The target is a DUF1798 family protein from Metabacillus.

Target sequence: MKKLEERIVYYSKQLLLYNDECLNRFMNGMKKEDVLFFEQVKPEFEAITEVARKWKEEAVNWVKEKKPKYIHELQIDSTIQNIEQIILQSFYKDTNKQRFTNLHHSVQYVLDSIISETEKSNKVNF

Starting minibinder sequence: EEEEDDDEEQLFILVAVLAFKLERKLEKKGDKNSKAIKIIDNAFNLFQDKDEAFSKTWIKKLAKLLEE

Predicted complex (target, then binder):
């Protein structure tokens, strides 16, 4: 339904912004001594994963209802796991750069695919 | 496998993920179990103190509590 697709697009775009923010943090670097777990990491992890939780609820319903050809529940679950990793690894520079960018691209791909698929559906509606 | 130090850092991050998952599970249940809460707080303190030496032990402890 239109409101379901509006909610999944809204949350997907929010997660794309967070995903890019984490990439920027990773590329700019932080010393581990400067990372404040309780003041920075924990509040950010909780805030982003709350959005991710809402996104997952909408995405699972959307997959069940629209049955998109190339997007499955396993990709939804793996995207959540990858978001959790992206947040935490963005604070700890010791993570391999190639591994981090692969995680970032994996998250971006699924979110972009959902947005693109819903936009195709919406273009039929004037 | 010279990436053993890199693997320890990945295990360190995994401890935090498991602690967050356990915390959410307890909140969903409305469970104020002081034992599990203390274990979660101790795991977060390892992150605050940047103590990577005990990550494997903490992963097993947290994983067991998540199964319960």
């Amino acid at each position: 339904m239109k409101k379901l697709e509006e909610r999944i697009v809204y949350y997907s775009k929010q997660l794309l912004l967070y995903n890019d923010e984490c990439l920027n943090r990773f590329m700019n670097g932080m010393k581990k001594e400067d990372v404040l777990f309780f003041e920075q990491v924990k509040p950010e992890f909780e805030a982003i994963t709350e959005v991710a939780r809402k996104w997952k609820e909408e995405a699972v319903n959307w997959v069940k209802e629209k049955k998109p050809k190339y997007i499955h529940e396993l990709q939804i679950d793996s995207t959540i796991q990858n978001i959790e990793q992206i947040i935490l690894q963005s604070f700890y520079k010791d993570t391999n750069k190639q591994r981090f960018t692969n995680l970032h691209h994996s998250v971006q791909y699924v979110l972009d695919s959902i947005i693109s698929e819903t936009e195709k559906s919406n273009k039929v509606n004037f | 496998e010279e990436e053993e130090d890199d693997d320890e850092e990945q295990l360190f991050i995994l401890v935090a993920v498991l602690a967050f998952k356990l915390e959410r599970k307890l909140e969903k249940k409305g469970d104020k179990n002081s034992k599990a809460i203390k274990i979660i707080d101790n795991a977060f303190n390892l992150f605050q103190d940047k103590d990577e030496a005990f990550s494997k032990t903490w992963i097993k402890k947290l994983a067991k509590l998540l199964e319960e």

Nothing here is measured: all structures and effects on binding are predictions.

The I13L, F20R, Q48M mutant is expected to bind far more weakly than the starting design. The model cannot place it reliably, so only the old contacts offer clues. Binder I13 rests on target L88 and Q89, F20 on target F37, K42 and F45, and Q48 hydrogen-bonds to the target's F37 backbone. Putting a charged arginine on F20's largely nonpolar patch is one plausible cost.

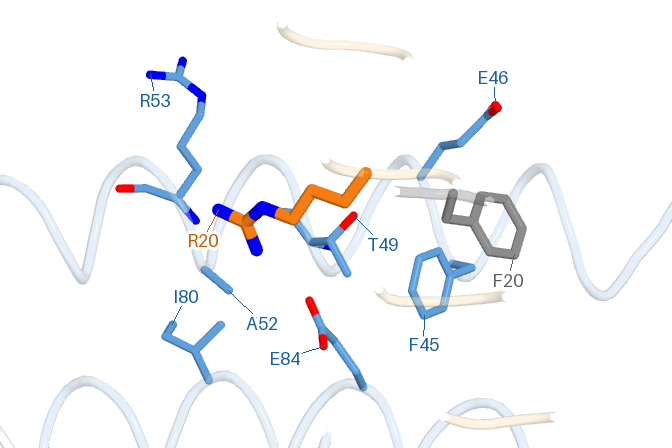
F20R overlaid on the earlier pose near target F45, E46 and E84, with the old side chain gray, the new one orange and target residues blue. These views use one predicted model apiece and draw its polar contacts as dashes; the text goes by what most predictions agree on, which may be fewer bonds.

For F20L, K21L and F44I, the prediction is that binding deteriorates sharply. No dependable pose emerges. The changes remove binder K21's salt bridge to target E84 and shrink both phenylalanines that meet target F37 and K42. Smaller aliphatic groups may cover that surface poorly.

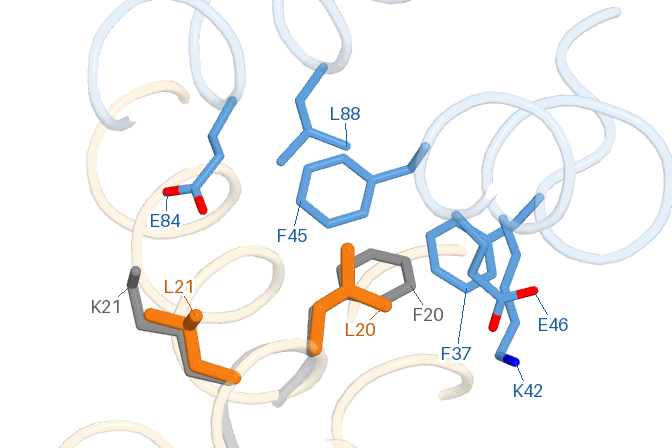
F20L and K21L overlaid on the earlier pose near target F37, F45 and E84.

Bearing E9L, K21L and F44L, the binder is predicted to bind much less strongly. Its placement is uncertain. Leucines cannot keep the salt bridges from binder E9 to target K32 and from K21 to target E84, and position 44 again loses its ring.

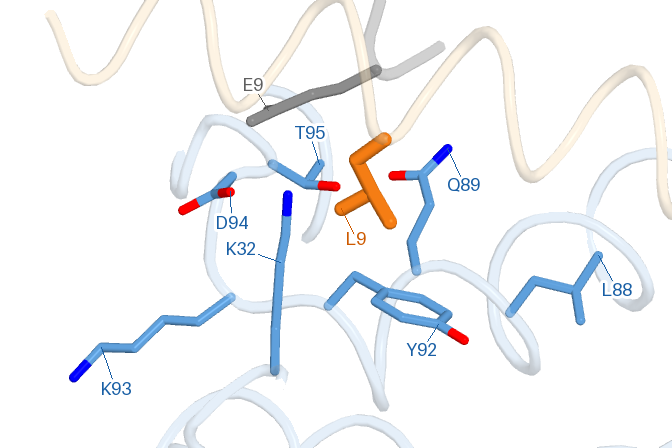
E9L overlaid on the earlier pose near target K32, Y92 and D94.

The computed change in binding for D6A, R24A and F44L is a large decrease. The pose is again unresolved. Binder D6 gives up a salt bridge to target R99, while R24 had only grazed the target. Every mutant so far that replaces F44 fares badly, though none changes it alone.

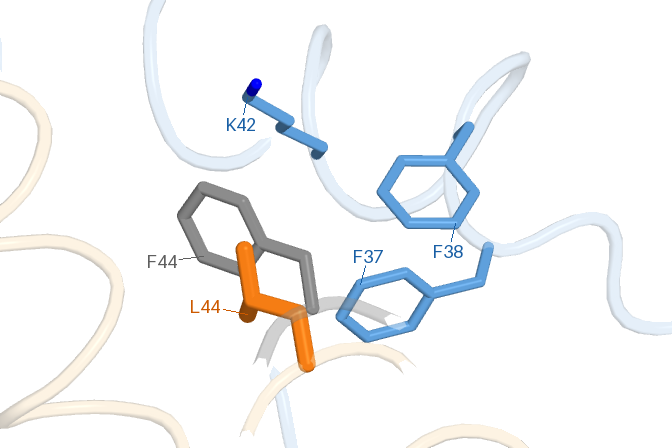
F44L beside target F37, F38 and K42.

The F20W, Q48W, K50N mutant is expected to show far weaker binding than the starting design. It finds no settled position. The tryptophans may be too bulky for the surface around target F37, and asparagine is shorter than binder K50, which lay against target K32 and hydrogen-bonded to the target's V35 backbone.

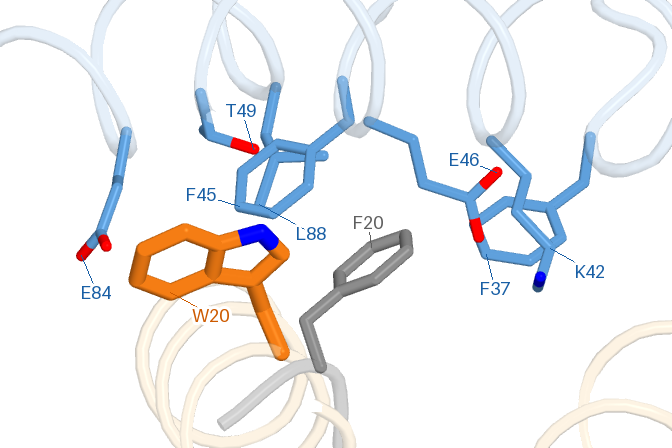
F20W overlaid on the earlier pose near target F37, K42 and F45.

With E9G, F12I and V17I, predicted binding improves. In the binder's first helix, V17 only brushed target E84, Q85 and L88, whereas the longer isoleucine sits against them. I12 keeps the contact with target Y92. Glycine at 9 gives up the salt bridge to target K32 but also removes a negative charge near target D94.

Elsewhere, binder F47 reaches target L88 and E52 hydrogen-bonds to target Y92, while K50 loses its backbone hydrogen bond. Closer packing and less repulsion could both contribute. All three changes are carried forward in the best design so far.

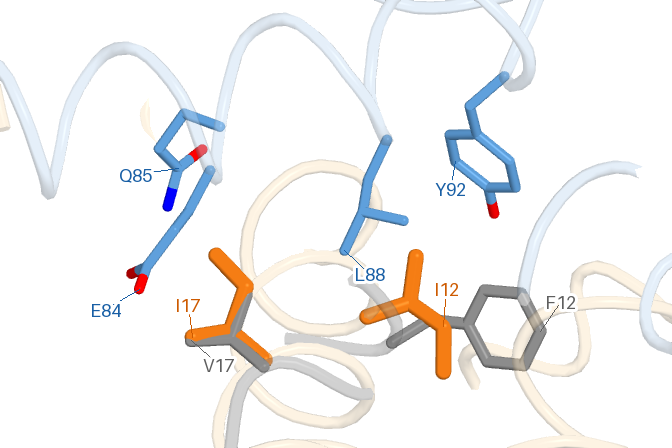
V17I and F12I beside target E84, Q85, L88 and Y92.

Carrying G9E, R24E and K60N, the binder is modelled as binding less strongly than the best design so far. The restored glutamate at 9 lies against target D94 without regaining its salt bridge, which suggests repulsion. Binder E52 loses its hydrogen bond to target Y92, although F47 gains contact with target V41. Neither E24 nor N60 holds a lasting contact.

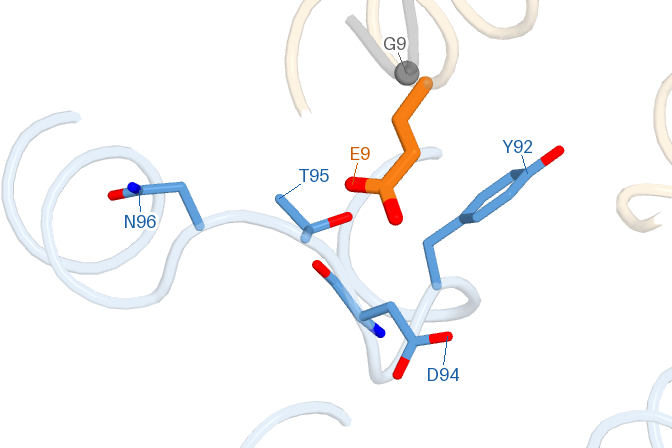
G9E beside target Y92, D94 and N96.

For Q10S and I13L, the predicted effect on binding is a large decrease. Binder Q10 lay along target R99 and hydrogen-bonded to it, and serine appears too short to do either. Leucine at 13 keeps target L88 and Q89 but loses Y92. Binder I12 and E52 also let go of Y92, and F47 of L88, so the packing seems to loosen broadly despite a new hydrogen bond from R24 to target T49.

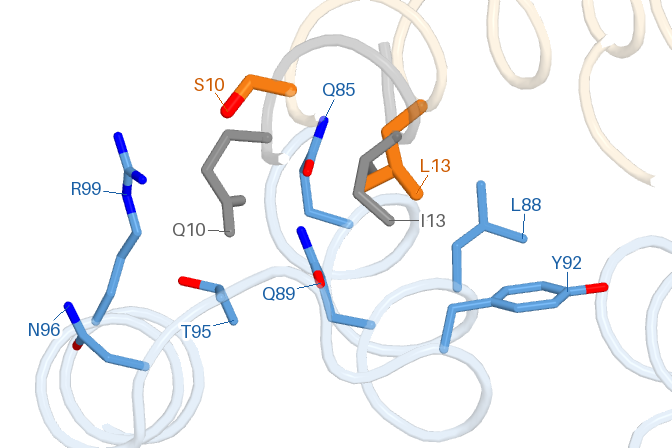
I13L and Q10S beside target L88, Q89, Y92 and R99.

The D6Q, A16E, N45I mutant is expected to bind far more weakly than the best design so far. It cannot be placed with confidence, and all three original residues only skimmed the target. One possible cause is that A16E puts a larger, charged group beside the target's nonpolar L88.

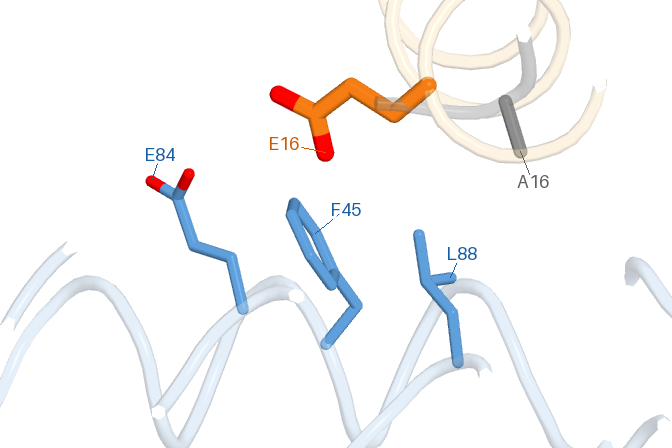
A16E beside target F45, E84 and L88.

With R24L and Q48N, predicted binding deteriorates. Leucine removes the like-charge pairing of binder R24 with target R53 and makes no lasting contact, while asparagine at 48 still touches target F37. These contacts do not explain the decline.

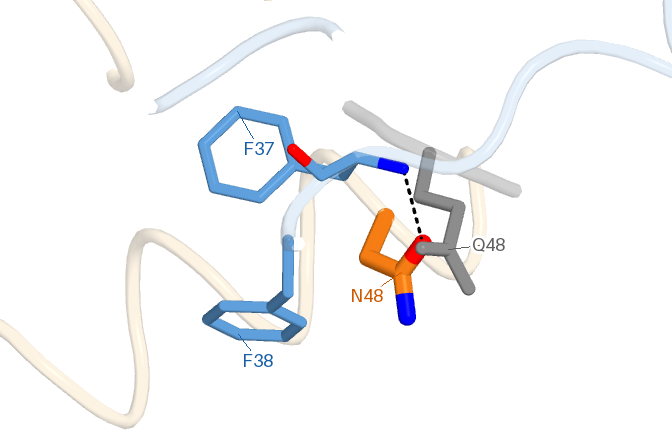
Q48N beside target F37 and F38.

Bearing I13T, E23A and F47L, the binder is predicted to bind much less strongly. No reliable pose is found. Binder I13 and F47 both rested on target L88 and Y92, which a more polar threonine and a smaller leucine may cover less well. Alanine also removes E23's salt bridge to target K42.

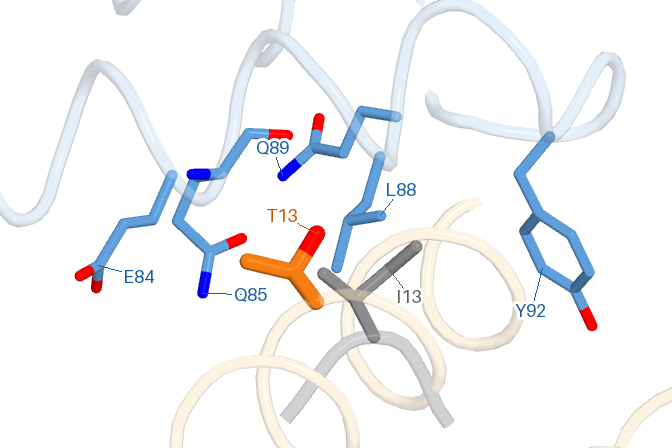
I13T overlaid on the earlier pose near target L88, Q89 and Y92.

The computed change in binding for E1S and D6E is an increase. Binder D6 had only a glancing contact with target R99, and glutamate, one carbon longer, lies against it. Position 1 has no lasting contact either way, so the added reach is the likelier cause, though it is not tested alone. Both changes join the best design so far.

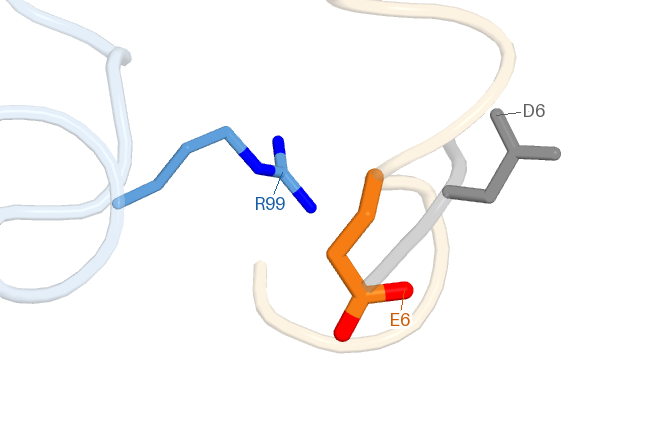
D6E beside target R99.

The I17F, K21L, E23K mutant is expected to show far weaker binding than the best design so far. Its pose is uncertain. It forfeits the salt bridges to target E84 and K42, and the new lysine could repel K42. Phenylalanine may also crowd the spot by target Q85 and L88 that binder I17 fills.

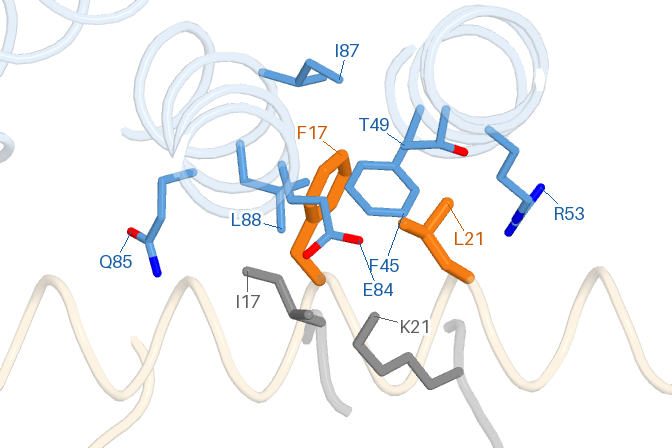
I17F and K21L overlaid on the earlier pose near target E84, Q85 and L88.

For Q10W, I13L and N45W, the prediction is that binding deteriorates sharply. The model settles on no placement. Bulky rings replace binder Q10, which lay on target R99, and N45, at the edge of target F38. Poor fit is plausible, and I13L again accompanies a large loss.

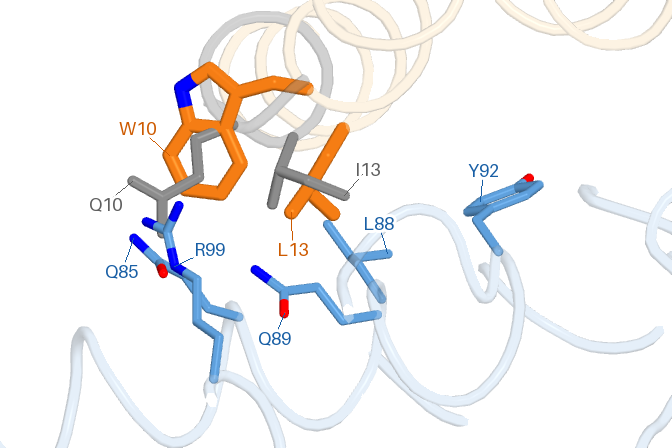
I13L and Q10W beside target L88, Y92 and R99.

Carrying D49G, K60D and K61T, the binder is modelled as binding more strongly. None of these positions, in a loop and the third helix, holds a target contact before or after. Binder F20 gains target L88, while F44 leaves target F38 and K42, and K50 leaves target Y92. The effect may be indirect, through the binder's shape or charge, and the contacts do not settle it. This becomes the best design so far.

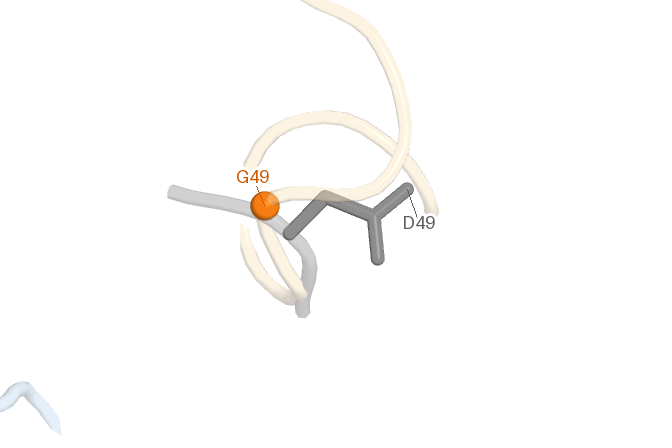
D49G, with no target residue close enough to be drawn.

For E2M and R24E, the predicted effect on binding is a large decrease. No trustworthy pose remains. Binder E2 had no lasting contact, but R24 in the best design so far forms a salt bridge with target E50, despite the nearby target R53. Reversing its charge would turn that attraction into repulsion.

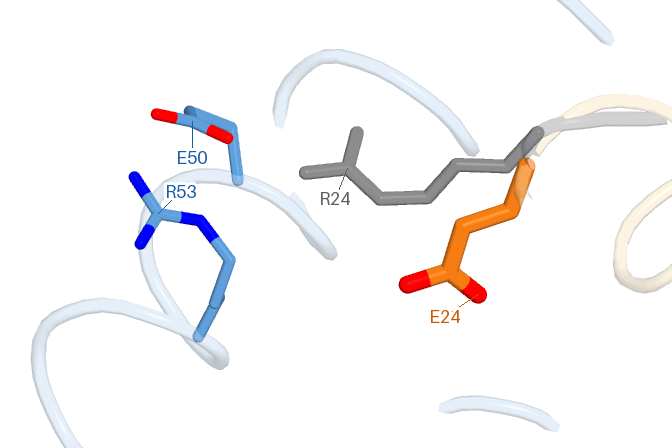
R24E beside target E50 and R53.

The E2M, E27K, K38R mutant is expected to bind on par with the best design so far, and is not kept. Binder positions 2 and 38 stay clear of the target, and K27 comes near the like-charged target K42 at no evident net cost. Since E2M is tolerated here, R24E probably caused the previous loss.

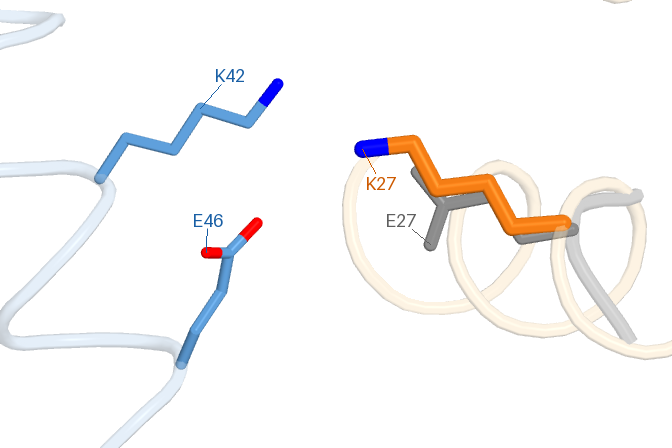
E27K beside target K42 and E46.

With I12L, F47W and Q48M, predicted binding deteriorates sharply. Leucine at 12 only grazes target Y92. Tryptophan at 47 keeps target F37 and Y92 but trades L88 for V41, and binder F20 also loses L88. Binder M48 and F44 gain target F38, and F44 regains target K42. This suggests that contact near F38 does not make up for a looser hold on L88 and Y92.

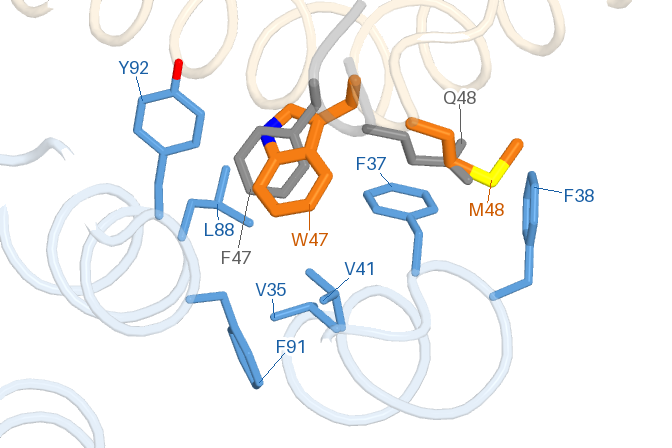
F47W and Q48M beside target F37, F38, V41, L88 and Y92.

Bearing E6L, Q10G and F47Y, the binder is predicted to bind much less strongly. Its position is unresolved. Binder E6, by now against target N96, loses its charge, and glycine removes Q10's contact with target R99. Tyrosine adds a hydroxyl that may be hard to accommodate among target F37, L88 and Y92.

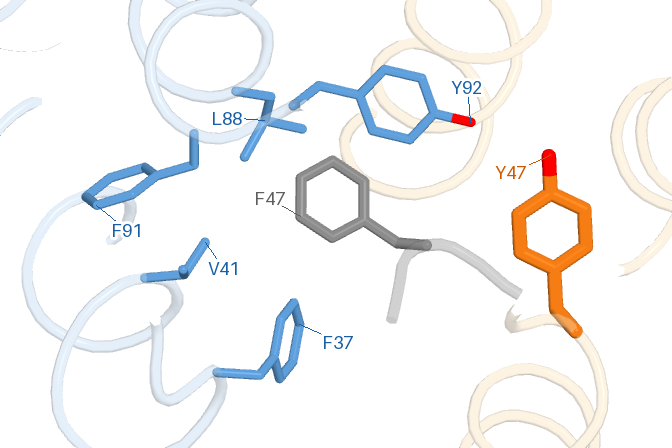
F47Y overlaid on the earlier pose near target F37, L88 and Y92.

The best design overall carries E1S, D6E, E9G, F12I, V17I, D49G, K60D and K61T. It is predicted to bind far better than the starting design, with a confidently modelled interface.

Final sequence: SEEEDEDEGQLIILVAILAFKLERKLEKKGDKNSKAIKIIDNAFNLFQGKDEAFSKTWIDTLAKLLEE

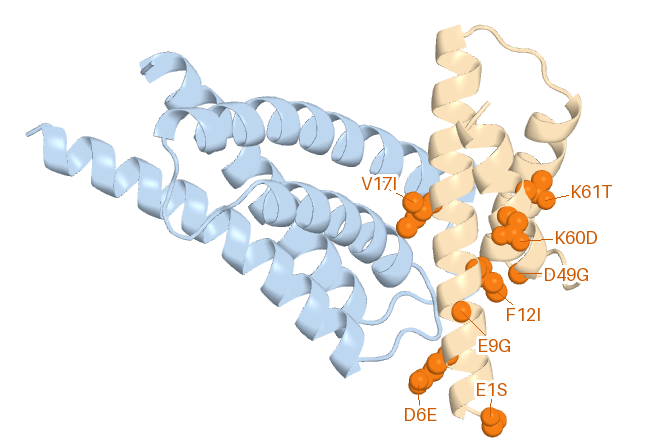
The final complex, with the target pale blue, the binder pale orange and side chains that differ from the start as orange spheres.

The predictions favor a binder that covers the target's F37, F45, L88 and Y92 with closely fitting nonpolar side chains. Isoleucines at binder positions 12, 13 and 17 cover the stretch from target E84 to Y92, while phenylalanines at 20, 44 and 47 meet target F37, with 20 and 47 also reaching L88. Around this core they favor long polar or charged groups: binder E6 and Q10 against target N96 and R99, Q48 against F37, and salt bridges from binder K21, E23 and R24 to target E84, K42 and E50.

They disfavor an acid at binder position 9 near target D94, charge reversal at 23 or 24, a charged group at 16, leucine at 13, and replacing the phenylalanines with either smaller or larger side chains. Every mutant combines several changes, so these preferences for single positions remain inferences.